The surface covered by this nanobody ran across several strands of Legionella D-lyxose ketol-isomerase, taking in a hydrophobic patch, the loops around it and the N-terminal helix. All structures were modelled, and every effect on binding came from a computed interface score rather than an experiment.

Target sequence: MDDSSFREIIAKDEDFLIFKLNIDKDTNLPNHKPKGQTTIIPIRGKGYLTKNGDKIEIKPGTAIGLTPNDTHCLVTETSLEVLVVEIL

Starting nanobody: QVQLVESGGGLVQAGGSLRLSCAASGSTYWFYIMGWYRQAPGKQRELVAAISVGGRTKYADSVKGRFTISRDNAKNTVYLQMNSLKPGDTAVYYCNLRSFSGREPEDYWGQGTQVTVSS

Predicted complex (target, then binder):
Amino acid sequence: MDDSSFREIIAKDEDFLIFKLNIDKDTNLPNHKPKGQTTIIPIRGKGYLTKNGDKIEIKPGTAIGLTPNDTHCLVTETSLEVLVVEIL
Amino acid sequence: QVQLVESGGGLVQAGGSLRLSCAASGSTYWFYIMGWYRQAPGKQRELVAAISVGGRTKYADSVKGRFTISRDNAKNTVYLQMNSLKPGDTAVYYCNLRSFSGREPEDYWGQGTQVTVSS
């Protein structure tokens, strides 16, 4: 399956991956763990992320860091456009 | 690891309908696509339908207008509603989850569920 239909790759190297993703309104993504050091940078929309039990607001102007040891849930309140930076 | 469990397959007459379900369990990595592939005897496995966490969908031309993929926002579950079934839809249907994390995307597959459409 061609991944470019579902996300936009911004930059890719053997050491990092940067992509952009749209997530529908009222989406609930439980029990996620990143594979590497990951930063989520909201571009548009709002929601929240639960990181190890702590609720963190997602909105433009924030940046959320996650490590492979973090368990998180993401909940969107509007449609959400995010930039994701993953260090591999 | 991710485990995928399909259900809803069976025998149906042409013109009938079936609904497949695929439940994902375990820890998933970031921002994934779930979907359905099918394989008939002597043929290659082909994409049927896929849906992203953003709600974007893709369908094989042969099923457009007849099949609908959907996702339960509160669960890691996708459904394939198959209407107006034809004998040519007979195949084993496999659930797929593709995770976007790390250097390479990772694919997870279910064990498959048989769909048989009799004329």

Numbering runs sequentially along each chain, not by an antibody scheme. At the outset, the binder's CDR1 lay against the hydrophobic patch, including target F19, L21 and I40. CDR2 met target F6, and CDR3 reached both termini and K35. Each variant was built on the working design, the best so far, and compared with it.

## Position 54

The CDR2 swap G54→K was predicted to be severely damaging. The glycine had only grazed target N22, I23 and D24, and the variant could not be placed reliably. There may have been no room for a long side chain so close to that strand.

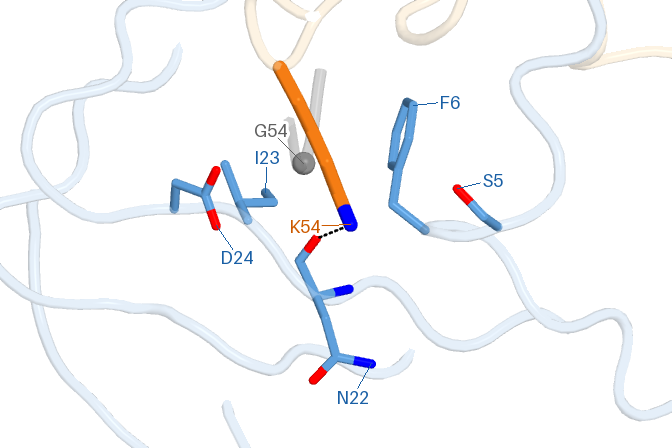
G54→K beside target N22, I23 and D24, with the old side chain in gray, the new in orange and target residues in blue. Dashes in these pictures mark polar contacts in a single prediction; the discussion ignores those that don't recur across predictions.

## Positions 27, 33 and 54

With S27→Y and I33→S in CDR1 and G54→H in CDR2, the modelled interface deteriorated sharply, leaving no dependable binding geometry. Binder I33 had rested on target M1 and F6, while the other two residues had made only glancing contact. Lost packing or added bulk could have been responsible.

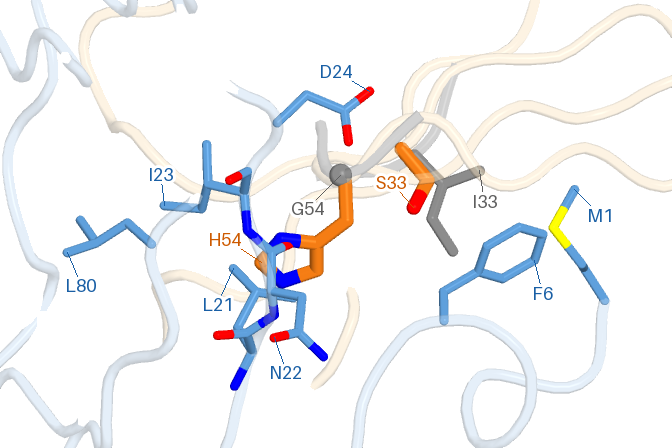
G54→H and I33→S, laid onto the earlier pose, near target M1, F6 and N22.

## Position 58

K58→E in CDR2 was predicted to be tolerated, without gain. The lysine had brushed target S5 and F6, and the glutamate merely brushed M1. Small gains and losses occurred elsewhere, but the charge at this peripheral position seemed unimportant. The lysine stayed.

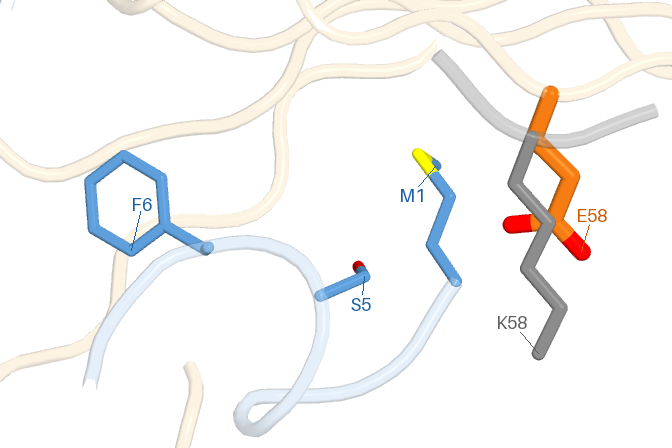
K58→E near target M1, S5 and F6.

## Position 100

F100→E in CDR3 came out level in the prediction and was not retained. The phenylalanine had lain against target D3 and R7. The glutamate formed a salt bridge with R7 and hydrogen bonds to S5 and R7, apparently an even trade for the aromatic packing.

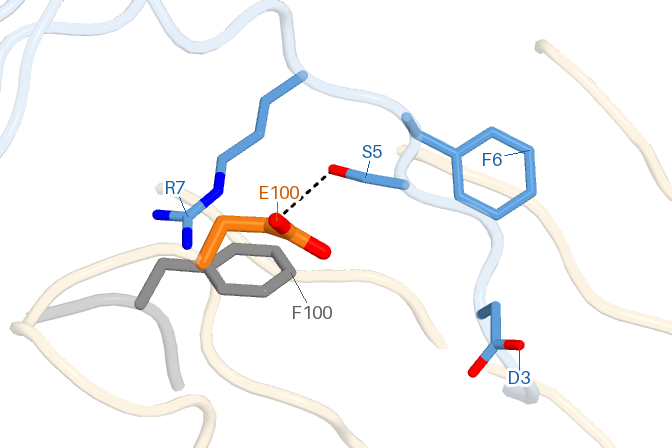
F100→E with target D3, S5 and R7.

## Positions 27, 31 and 55

The variant combining S27→A, F31→I and G55→A was inferior by the score and had no trustworthy pose. Binder F31 had packed against target F19, L21 and V84, whereas S27 and G55 had scarcely reached the target. Altered packing was a plausible cause, but no swap was isolated.

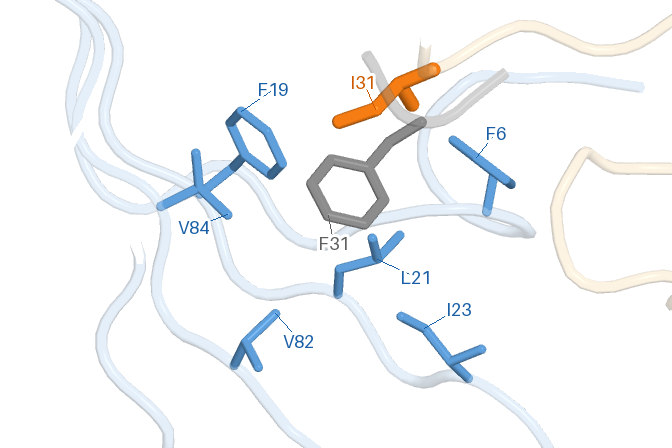
F31→I among target F19, L21 and V84.

## Position 52

S52→D in CDR2 left the modelled interface about as good as before. Aspartate leaned on target F6 as serine had, suggesting that a short polar residue fitted whether charged or not. Serine was kept.

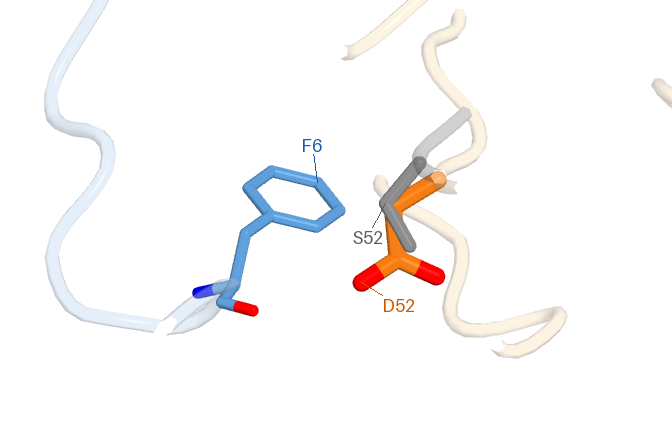
S52→D against target F6.

## Position 100 again

F100→W was predicted to be neutral and was set aside. The larger ring covered the same target residues, D3 and R7, and binder V53 gained contact with target L21. With glutamate also accepted, position 100 appeared permissive.

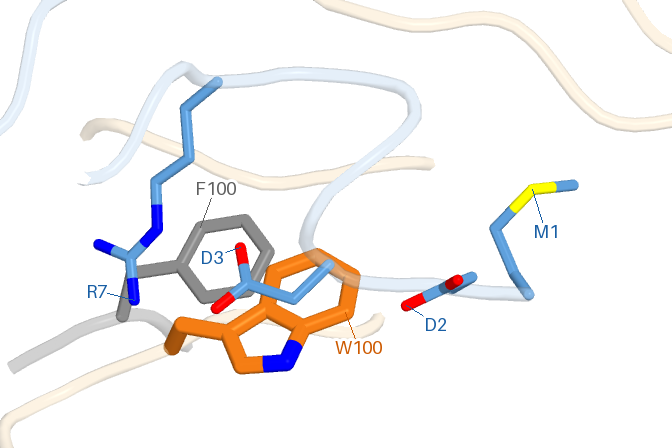
F100→W beside target D3 and R7.

## Position 31

The F31→L variant was expected to be a weaker binder. No convincing pose emerged to show what replaced the ring's contacts with target F19, L21 and V84. Hydrophobicity alone was evidently not enough here.

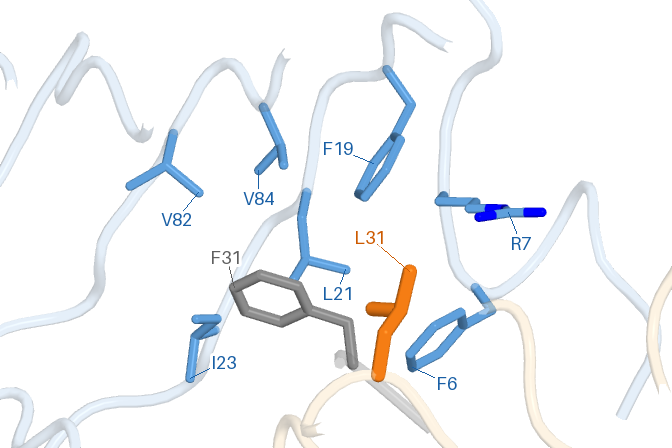
F31→L facing target F19, L21 and V84.

## Position 101

S101→E in CDR3 came out ahead in the prediction and entered the working design. Serine had hydrogen-bonded to target E86, whereas the longer glutamate reached target H32, packing against it and forming a hydrogen bond. That contact seemingly outweighed the nearby like charge of E86.

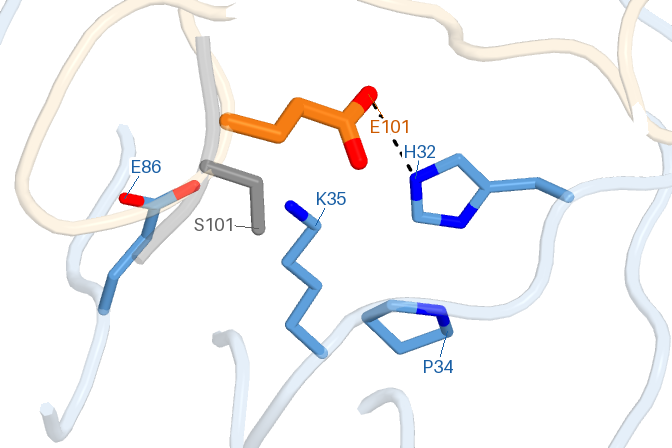
S101→E with target H32, K35 and E86.

## Position 52 again

S52→R was far inferior by the score, and its placement on the target was uncertain. Serine and aspartate had both fitted against target F6, so arginine was probably too long, although its positive charge may also have mattered.

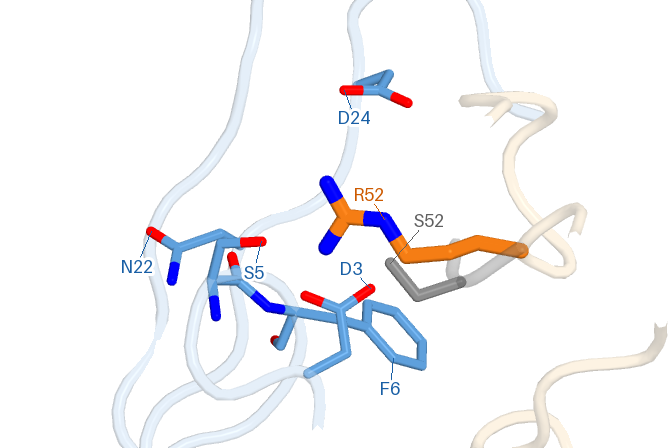
S52→R near target S5, F6 and D24.

## Position 31 again

F31→N was predicted to be advantageous and was carried forward. Asparagine kept the contacts with target F19 and L21 but gave up I40 and V84. The surrounding loop rearranged: binder S27 and Y29 engaged target H32, and binder W30 exchanged some packing for a hydrogen bond to target H72. The benefit may have come from this resettling. Why leucine had fared worse was unclear, and it had been tested before E101 was present.

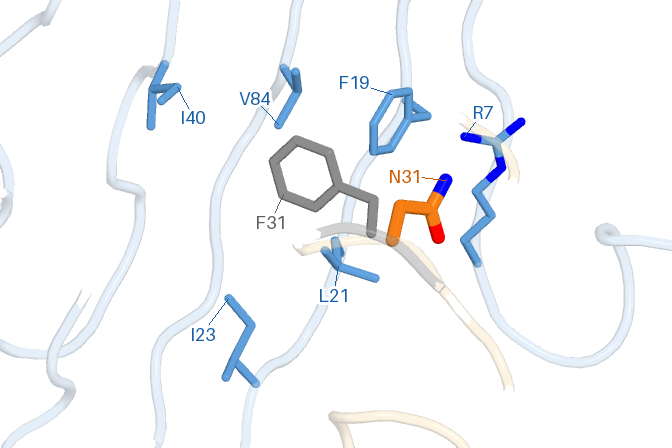
F31→N among target F19, L21, I40 and V84.

## Position 56

The modelled interface improved with R56→D in CDR2, which joined the working design. Arginine had bonded to the backbone of target S5 and packed on F6, while aspartate hardly touched F6. The binder's framework residue N73, however, gained packing and a hydrogen bond with target D24. Local contacts did not explain the gain, which perhaps reflected a shift in the binder's seating.

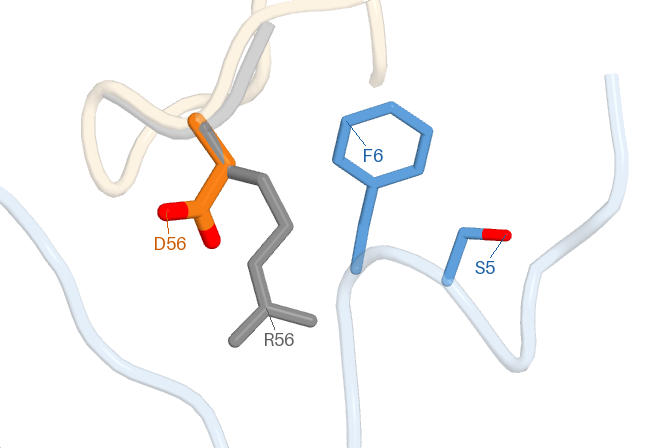
R56→D beside target S5 and F6.

## Position 103

R103→Y in CDR3 fell far behind in the prediction. Arginine had bonded to the backbone of target E14 and lain against L88. Tyrosine touched more of the target, spanning K12 to E14 as well as L88, but binder S27 and Y29 lost target H32, and Y29 lost its hydrogen bond to E86. Those losses, or removing a positive charge beside acidic residues, may have outweighed the new contacts.

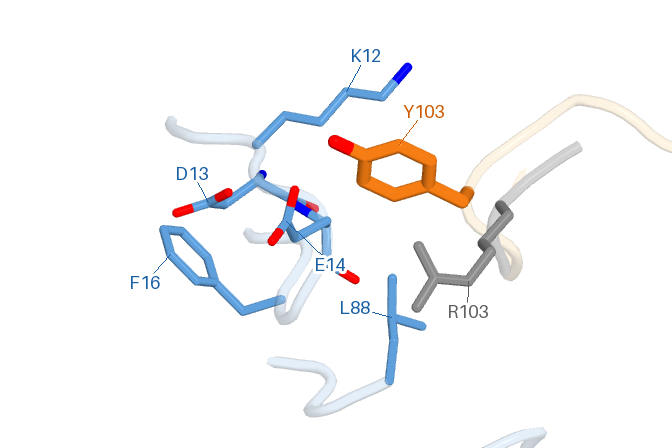
R103→Y with target K12, D13, E14 and L88.

## Position 53

V53→S in CDR2 was expected to give a much weaker binder, with no well-defined pose. Valine had packed on target I23 and shared a backbone hydrogen bond with D24. In this background, its hydrophobic contact may have helped hold the loop against the strand.

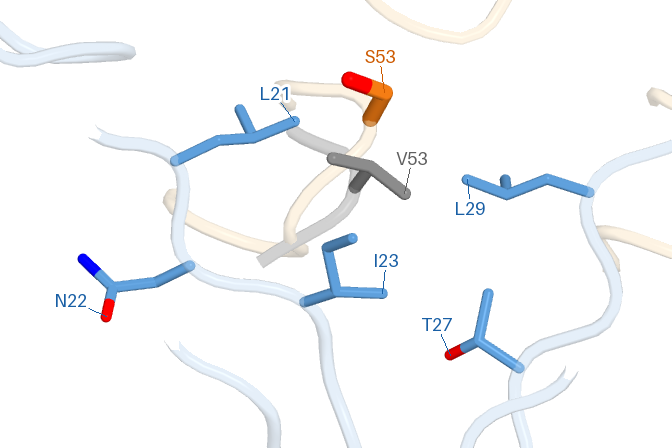
V53→S near target N22 and I23.

## Positions 28, 52 and 53

T28→I, S52→N and V53→S together were superior by the score, and all three were adopted. In CDR1, isoleucine packed against target L29 and P30, where threonine had made only slight contact with the loop. Binder N52 added a hydrogen bond to the backbone of target F6, while S53 bonded to the backbone of N22 and kept the link to D24. Framework R71 also gained a salt bridge with target D24. Since V53→S alone had been predicted to be very damaging, its effect evidently depended on one or both companion swaps, whose shares could not be separated.

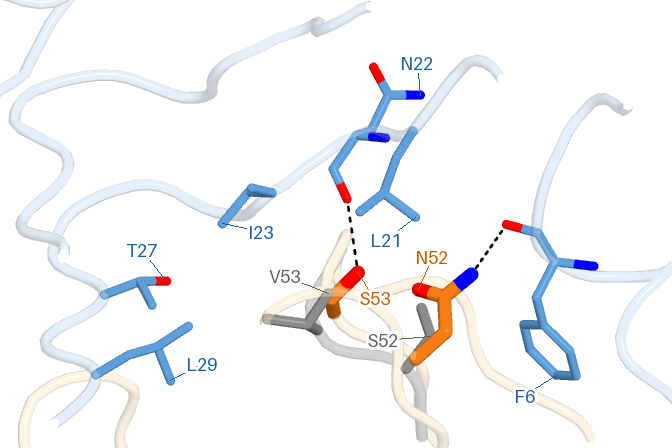
V53→S and S52→N with target F6, N22 and I23.

## Position 28

I28→D was predicted to be highly damaging. Aspartate left target L29 and P30 for contacts with target N31, H32 and K33, including two hydrogen bonds. Binder S27 and Y29 again lost target H32, and Y29 its bond to E86. The charged side chain appeared to draw CDR1 out of its favorable arrangement.

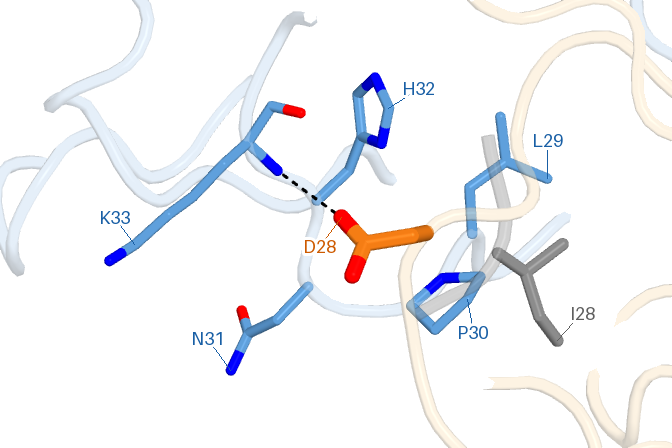
I28→D along target L29 to K33.

## The resulting design

The best design carried T28→I, F31→N, S52→N, V53→S, R56→D and S101→E. It was far superior to the starting nanobody by the score, and its interface was modelled with confidence.

Its sequence was: QVQLVESGGGLVQAGGSLRLSCAASGSIYWNYIMGWYRQAPGKQRELVAAINSGGDTKYADSVKGRFTISRDNAKNTVYLQMNSLKPGDTAVYYCNLRSFEGREPEDYWGQGTQVTVSS

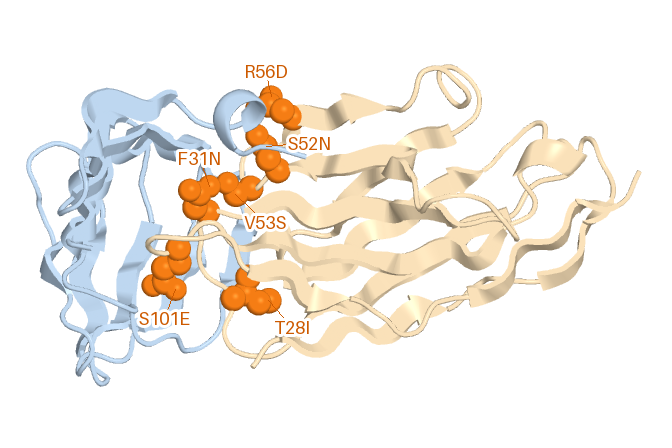
The final complex, with the target in pale blue, the binder in pale orange and side chains that differ from the start as orange spheres.

The predictions favored a large hydrophobic anchor ringed by polar contacts. Binder W30, never itself varied, covered the patch that included target L21, I40, L66 and V84. Beside it, asparagine was preferred at binder position 31, and a nonpolar residue suited 28, against target L29 and P30. Binder S27, Y29 and a glutamate at 101 converged on target H32, while arginine at 103 tied together target E14 and L88.

Binder I33 and short polar residues at 52 and 56 lay against target F6. Glycine at 54, serine at 53 and framework R71 and N73 held the stretch from target N22 to D24. Binder positions 58 and 100 accepted varied chemistry.

The predictions argued against long side chains at binder positions 52 and 54, leucine at 31, aspartate at 28, tyrosine at 103, and serine at 53 without its companion swaps. They also disfavored new contacts gained at the cost of CDR1's hold on target H32 and E86.